Researcher: A tryptophan sits on a strand in the site on our target, a bacterial ParE-like toxin domain-containing protein. The binder is a nanobody.

Target: MQSRTTRQFWRLFRDLPFPAQRDAKRAYRLFQSNPAHPGLQFKRLEGEDNIYSVRIGLEYRALAVMKKDRVVWYWIGGHSEYDHLV

Starting nanobody: QVQLVESGGGLVQAGGSLRLSCAASRRDSDLAGSAWFRQAPGKEREFVAKIILVVEFKTYGDSVKGRFTISRDKGKNTVYLQMDSLKPEDTAVYYCAAAFIFYPGGRSRVKRYWGQGTQVTVSS

The two are predicted to dock like this:
Amino acid sequence: MQSRTTRQFWRLFRDLPFPAQRDAKRAYRLFQSNPAHPGLQFKRLEGEDNIYSVRIGLEYRALAVMKKDRVVWYWIGGHSEYDHLV
Amino acid sequence: QVQLVESGGGLVQAGGSLRLSCAASRRDSDLAGSAWFRQAPGKEREFVAKIILVVEFKTYGDSVKGRFTISRDKGKNTVYLQMDSLKPEDTAVYYCAAAFIFYPGGRSRVKRYWGQGTQVTVSS
């Protein structure tokens, strides 16, 4: 499974506190080796065909769209902000 | 401080077309995405269409696929819903929802807002 990121994702990533940036990098490495790892909770959103989320540490999430054979990460942020997007 | 203004509703005969507009603005923020929902009397709110702007991803409810098209106006925070081949079953109040990303103190926040709705009535 190939993975891409948007400029918006990197802008949001850079605005995260350092511990959250570290957790995001760890989650990315885990996603590359095993997307099904239970700690990631890589899941399709309820009611959506092509939108997925992952867990990043205890308080953060990232969002992606599935385009054919690619996952495109477009948003990362805190759980409370995530609730306004889903 | 937040403005979501729907327009373009009205009365149209079956087989006709309407274009709904959602003008969405919020100071010091970026529009992340927008969606249309509809609600007919006595029914639950139904998802119609969604656009995620940064990836230009569009999705539609099954009942409107092939008939409705969501789009955006580059240069403005305006999103459109083109409704073609309208049926009486499309009669509803149509609501625009928009999510904004903003950066108070350099930390990103997200907020979702709803418009007040615009009536679409399709007569047979």
């Amino acid at each position: 499974m190939q993975s891409r990121t948007t400029r918006q994702f990197w802008r949001l990533f850079r605005d995260l506190p350092f511990p959250a940036q570290r957790d995001a990098k760890r989650a990315y490495r885990l996603f590359q080796s095993n997307p099904a790892h239970p700690g990631l909770q890589f899941k399709r959103l309820e009611g959506e065909d092509n939108i997925y989320s992952v867990r990043i540490g205890l308080e953060y999430r990232a969002l992606a769209v599935m385009k054919k054979d690619r996952v495109v990460w477009y948003w990362i942020g805190g759980h409370s902000e995530y609730d306004h997007l889903v | 401080q937040v403005q979501l203004v729907e327009s373009g509703g009205g009365l149209v005969q079956a087989g006709g077309s309407l274009r709904l507009s959602c003008a969405a603005s919020r100071r010091d923020s970026d529009l992340a995405g927008s969606a249309w929902f509809r609600q007919a009397p006595g029914k639950e709110r139904e998802f119609v269409a969604k656009i995620i702007l940064v990836v230009e991803f569009k999705t539609y409810g099954d009942s409107v696929k092939g008939r409705f098209t969501i789009s955006r106006d580059k240069g403005k925070n305006t999103v459109y819903l083109q409704m073609d081949s309208l049926k009486p079953e499309d009669t509803a109040v149509y609501y625009c929802a928009a999510a904004f990303i903003f950066y108070p103190g350099g930390r990103s926040r997200v907020k979702r807002y709803w418009g007040q709705g615009t009536q679409v009535t399709v007569s047979s």

How do the two meet?

Modeller: Every structure and binding outcome here is a computer prediction, with nothing measured. Numbering is sequential along each chain, rather than by an antibody scheme.

In the binder's CDR2, I52, V54, V55 and F57 cover a largely hydrophobic patch including target I51, V65, V72 and Y74, while binder K50 pairs with target E48. In CDR3, I101 and Y103 lie against the target helix bearing Q8, R11 and L12. Binder R109, V110 and R112 meet the target's C-terminal stretch, with V110 also against that tryptophan, W75. From CDR1, D30 pairs with target R11.

Researcher: What does R112→E do in the binder's CDR3?

Modeller: It is predicted to be harmful, so we keep the starting design. Arginine rests against target H84 and hydrogen-bonds to the backbone of V86, whereas glutamate only grazes H84. V86 ends the target chain, so an acid may be unwelcome near its terminal carboxylate.

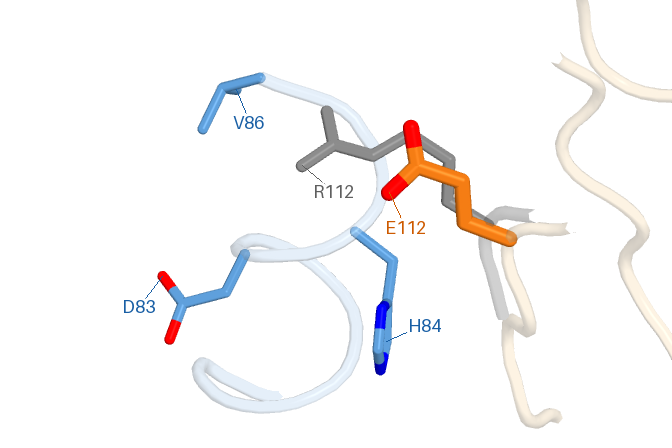
R112→E with target D83, H84 and V86, showing the old side chain in gray, the new in orange and target residues in blue. These views use one predicted model apiece and draw its polar contacts as dashes; only those that persist from model to model count as bonds in the text.

Researcher: And the pair K111→Y/R112→E?

Modeller: That variant is far less likely to bind, by the model. Originally, binder K111 brushes target H84 and R112 holds the chain end. With both replaced, the nanobody cannot be placed reliably. The drop exceeds that of R112→E alone, suggesting that the tyrosine, or losing another positive charge, adds to the damage.

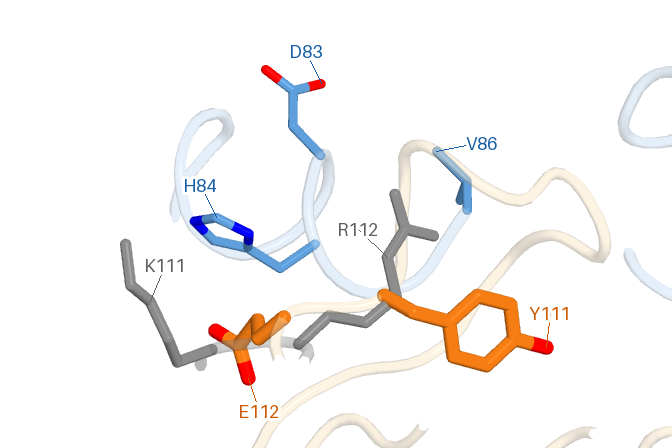
K111→Y/R112→E laid onto the earlier design's pose, with target D83, H84 and V86.

Researcher: What about A32→L in CDR1?

Modeller: The change is predicted to be deleterious. Alanine skims target L85, and leucine extends that only to glancing contacts with Q8 and W75. Binder Y103 gains a hydrogen bond to target R11 but leaves L12, while binder V110 loses its backbone bond to target E81 and its packing with H84. The extra bulk seems to unsettle CDR3.

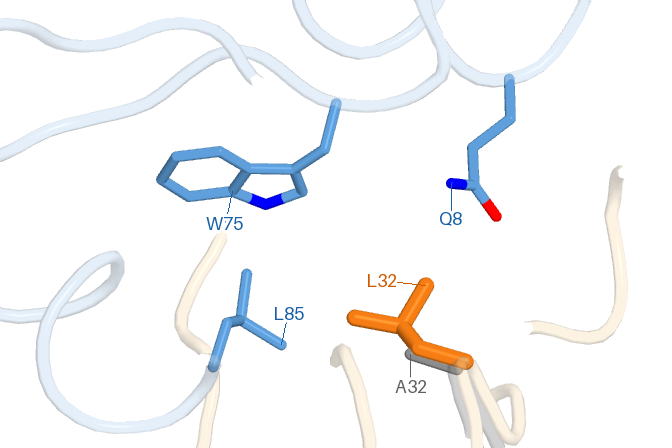
A32→L with target Q8, W75 and L85.

Researcher: How does A99→R fare in CDR3?

Modeller: It is predicted to be very harmful. The alanine lies just within reach of target H84 and L85, and with arginine no dependable arrangement emerges. There may be too little room for a long, charged side chain.

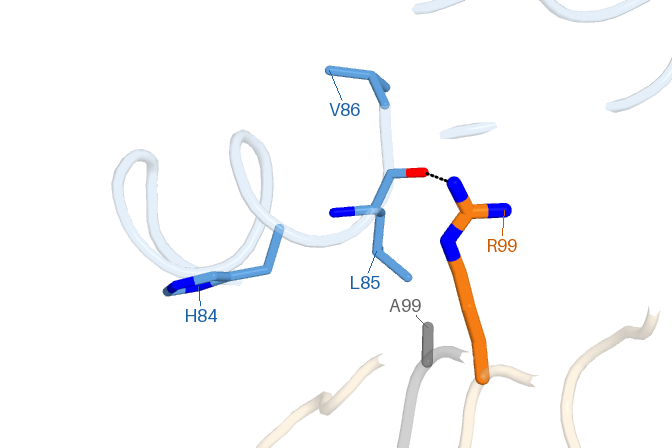
A99→R with target H84, L85 and V86.

Researcher: What happens with R112→D?

Modeller: By the model, binding becomes less likely. Aspartate hydrogen-bonds to target H84 but gives up arginine's bond to the V86 backbone. Both acids thus fall short, consistent with a preference for a long, positive hydrogen-bond donor here.

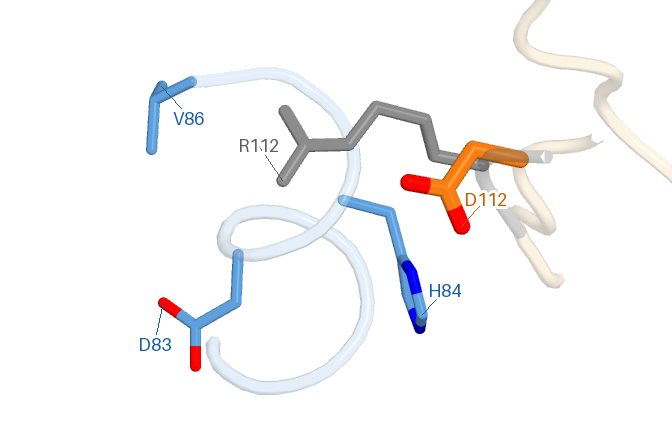
R112→D with target D83, H84 and V86.

Researcher: And I52→F/I101→V, spanning CDR2 and CDR3?

Modeller: Together they are predicted to be strongly deleterious, and the working design remains the original. Binder I52 normally nestles against target I51 and Y74, and binder I101 against target Q8 and L12. The variant has no trustworthy placement. The ring might crowd one patch, or valine underfill the other, but this step cannot separate them.

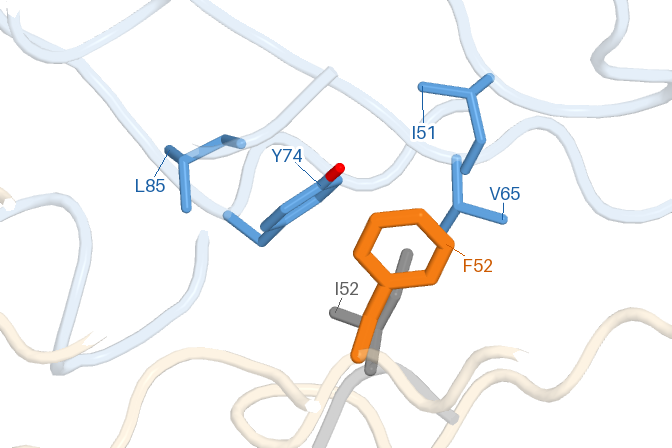
I52→F with target I51, V65, Y74 and L85.

Researcher: What comes of F57→Y/Y103→F?

Modeller: This pair is predicted to be beneficial, and both changes enter the working design. Binder Y57 keeps the ring's contacts with target N50 and V65, adds I51, and hydrogen-bonds to E48. Binder F103 stays against target R11 and L12 and also reaches D15. Tyrosine plausibly suits a greasy patch with an acidic rim, though neither change can take the credit alone.

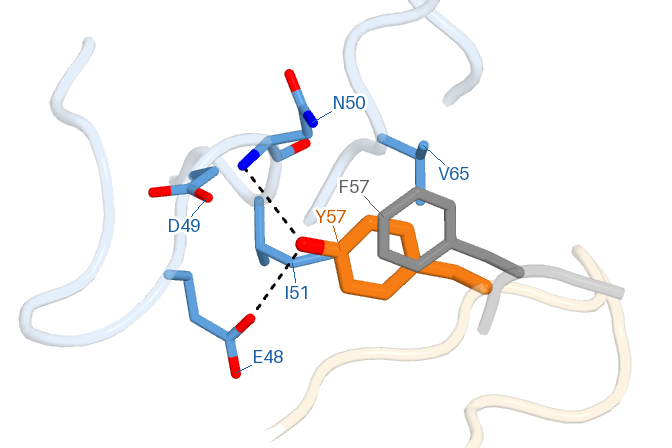
F57→Y with target E48, D49, N50, I51 and V65.

Researcher: What does D30→Q do in CDR1?

Modeller: It is predicted to be neutral, and D30 stays. A salt bridge with target R11 gives way to a hydrogen bond with Q8. Either the exchange is even or neither interaction matters much.

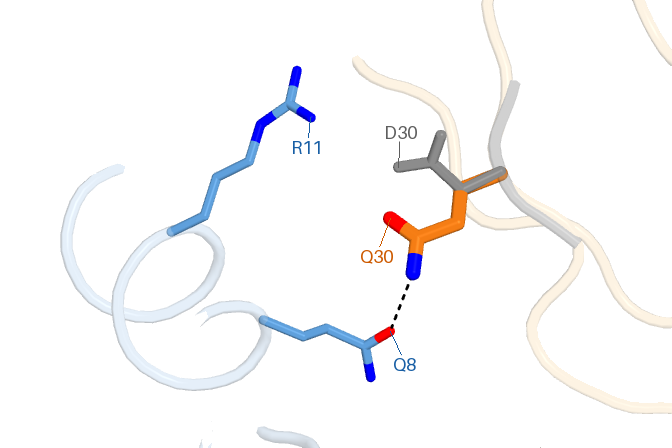
D30→Q with target Q8 and R11.

Researcher: How about V54→D in CDR2?

Modeller: The change is predicted to be helpful and is carried forward. Valine lies against target T6, Q8 and Y74. Aspartate lets go of Y74, keeps the others and hydrogen-bonds to T6, so this polar edge of the patch appears to suit a polar partner. Elsewhere, binder K50 and R112 gain hydrogen bonds to the target backbone at V86 and L85 respectively, and binder A99 settles against target L85. Those may contribute too.

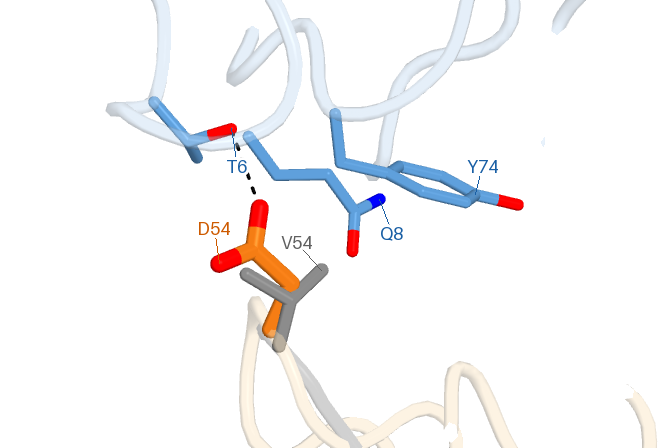
V54→D with target T6, Q8 and Y74.

Researcher: And next door, V55→F?

Modeller: That makes the nanobody less likely to bind, by the model, so valine stays. Phenylalanine still covers target V65, V72 and Y74 and adds T6, but the backbone hydrogen bond to K67 disappears. The ring may push the binder's main chain out of position. New bonds from binder D54 to the target Q8 backbone, and binder Y57 to target N50, do not compensate.

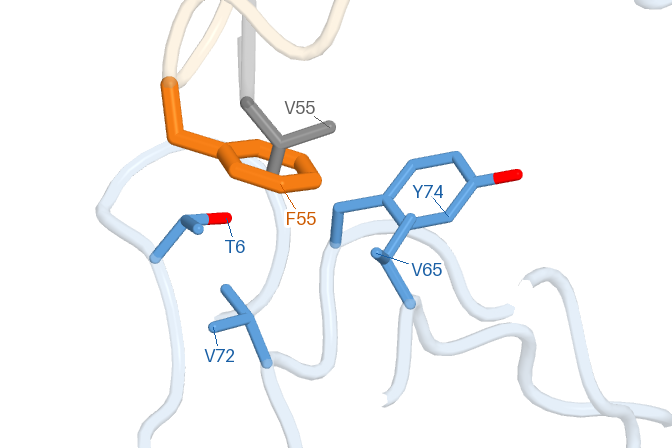
V55→F with target T6, V65, V72 and Y74.

Researcher: What about V110→H in CDR3?

Modeller: It is predicted to be beneficial and joins the working design. Valine contacts target W75, E81, H84 and L85, with a backbone bond to E81. Histidine remains against E81 and H84 and now hydrogen-bonds to W75, probably profiting from a ring that is both flat and polar. Binder R112 also gains a bond to the target D83 backbone. The improvement comes despite binder D30 losing its salt bridge to target R11, and binder F103 and R112 losing their packing with target D15 and V86 respectively.

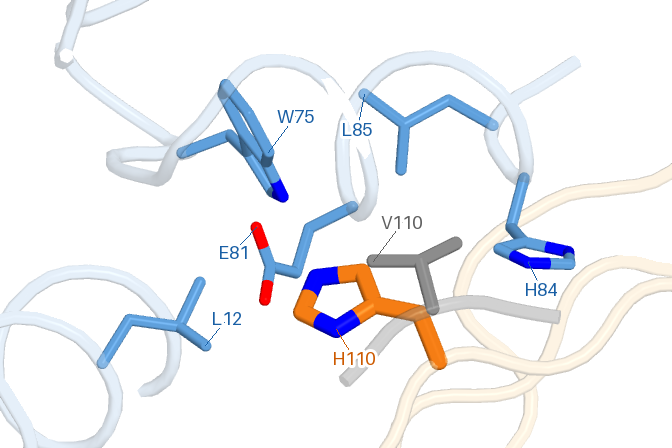
V110→H with target L12, W75, E81, H84 and L85.

Researcher: How does A99→I turn out?

Modeller: Binding is much less likely, by the model. Alanine by now fits against target L85 and V86, yet the larger isoleucine hardly reaches L85. Binder R112 loses its hold on target D83 and H84, and binder H110 trades packing with target E81 for a backbone bond. New polar links to target R11 and D15 do not rescue it. As with arginine here, bulk seems to be the problem.

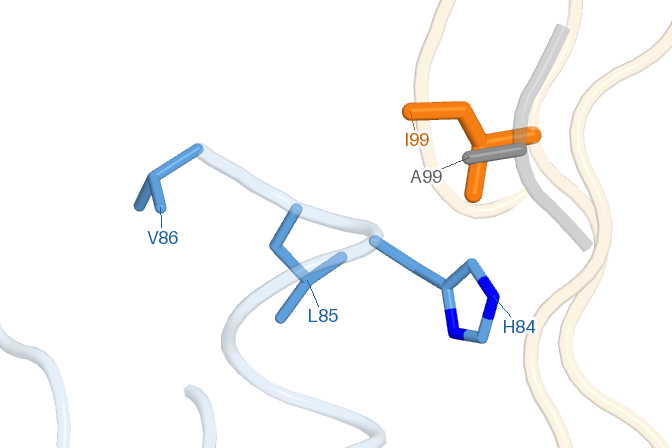
A99→I with target H84, L85 and V86.

Researcher: And F103→P?

Modeller: Proline is predicted to be harmful. It makes no lasting target contact, leaving R11 and L12 without the ring's cover, and it may also reshape the loop. Binder S108 loses a backbone bond to target D15, and binder A99 leaves target V86. Salt bridges form from binder D30 and R109 to target R11 and D15 respectively, but apparently cannot replace what is lost.

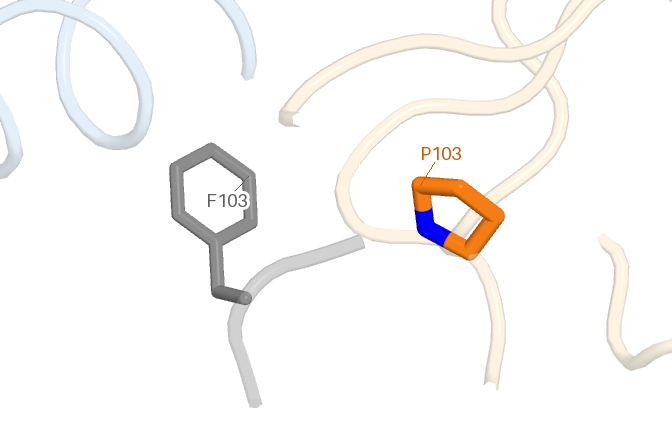
F103→P with the old binder laid onto the new pose and no target residue close enough to draw.

Researcher: What does its neighbour's change, F102→Y, do?

Modeller: It is predicted to be harmless, without a gain, so F102 remains. Neither ring engages the target consistently, which probably leaves the added hydroxyl with little to do.

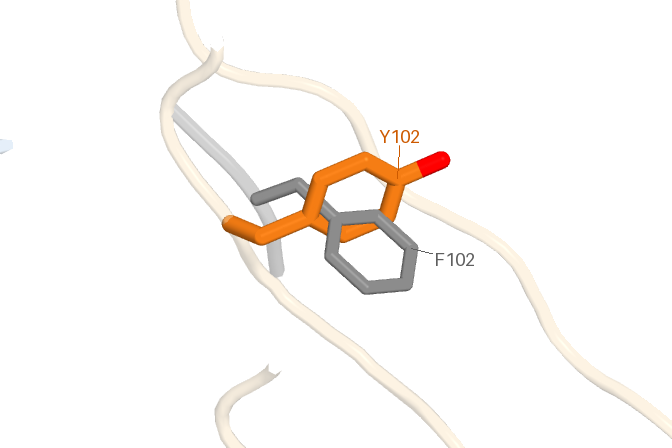
F102→Y, with no target residue near enough to show.

Researcher: Back in CDR2, what about Y57→D?

Modeller: This step is predicted to be severely deleterious. Tyrosine bonds to target E48 and covers N50, I51 and V65, while the aspartate variant finds no convincing bound position. It likely suffers both from removing the ring and from bringing negative charge near target E48 and D49.

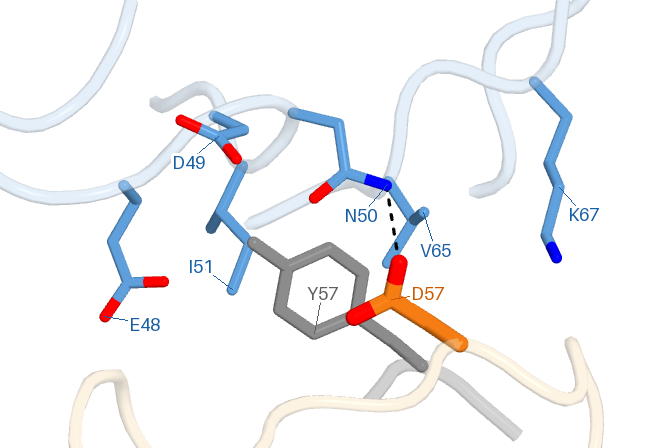
Y57→D with target E48, D49, N50, I51, V65 and K67.

Researcher: And Y57→I/R107→H?

Modeller: The combination is predicted to be harmful, and neither change is kept. Of tyrosine's partners, isoleucine retains only target V65. In CDR3, H107 hydrogen-bonds to target D15, which arginine merely brushed. Binder I52 gains contact with target I51, while binder A99 loses target V86. Losing tyrosine's reach is a plausible cause, although the changes are not isolated.

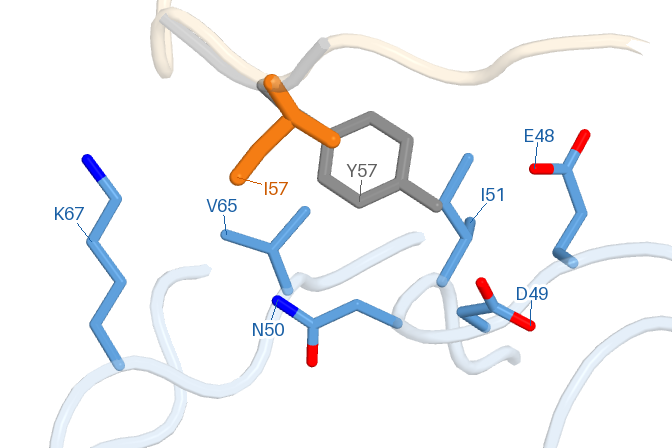
Y57→I with target E48, D49, N50, I51, V65 and K67.

Researcher: What happens with H110→R?

Modeller: The nanobody is far less likely to bind, by the model. Histidine's bond to target W75 and its fit against E81 and H84 give way to faint contacts with W75, D83 and V86. Binder R112 also releases target D83 and H84, and new polar links to target R11 and D15 fail to offset this. Despite the nearby acids, shape seems to matter more here than positive charge.

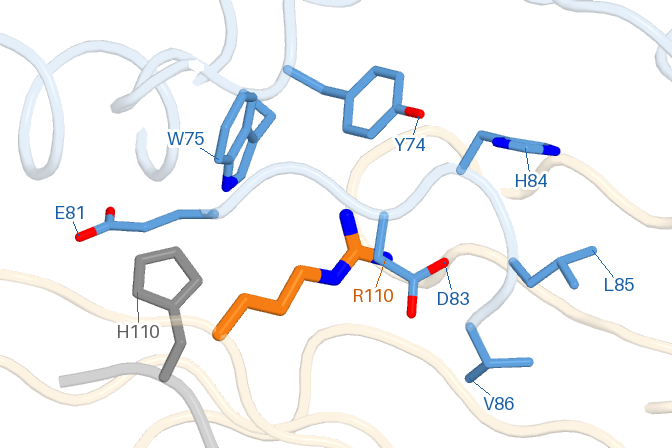
H110→R with target Y74, W75, E81, D83, H84, L85 and V86.

Researcher: How about D28→T in CDR1?

Modeller: It is predicted to be neutral and is not adopted. Neither residue has a persistent target contact, so removing the charge presumably matters little.

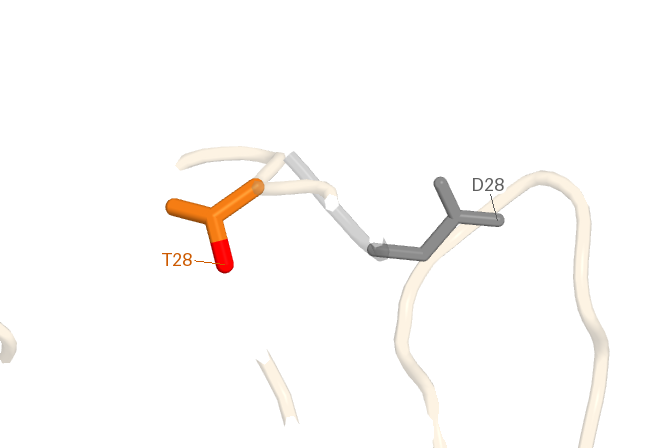
D28→T, with no target residue within drawing range.

Researcher: Which design comes out best overall?

Modeller: The one carrying V54→D/F57→Y/Y103→F/V110→H. By the model, it is far more likely to bind than the starting nanobody, and its interface is predicted with confidence.

Its sequence: QVQLVESGGGLVQAGGSLRLSCAASRRDSDLAGSAWFRQAPGKEREFVAKIILDVEYKTYGDSVKGRFTISRDKGKNTVYLQMDSLKPEDTAVYYCAAAFIFFPGGRSRHKRYWGQGTQVTVSS

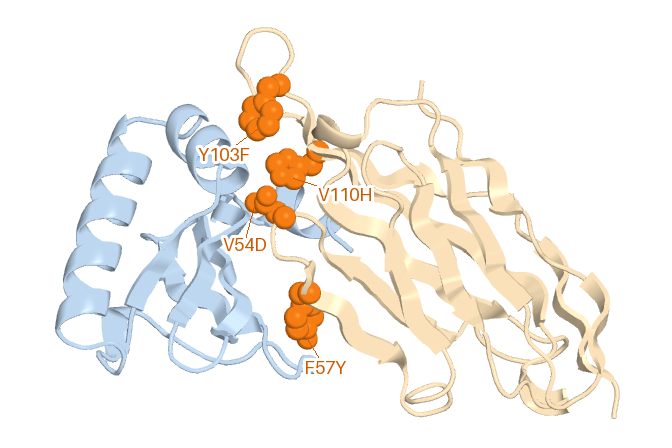
The whole final complex, with the target pale blue, the binder pale orange and side chains that differ from the start as orange spheres.

Researcher: So what does this target want from a binder?

Modeller: In CDR2, the predictions favor moderately sized hydrophobic residues, I52 and V55, on the target strands around Y74, with V55's backbone bonded to target K67. Around them they favor matched polar groups: binder D54 for target T6, and binder K50 and Y57 for target E48, with the tyrosine ring covering target N50, I51 and V65.

In CDR3, they favor hydrophobic I101 and F103 against the target helix around L12. Toward the target's C-terminus, they favor a small binder residue at 99, a histidine at 110 that bonds to target W75, and an arginine at 112 that reaches the target backbone.

They argue against extra bulk at binder positions 32, 55 and 99, acids at 57 and 112, proline at 103 and arginine at 110, while tolerating the changes seen at 28, 30 and 102. Added salt bridges to the target helix do not make up for a poorer predicted fit at the main contact positions.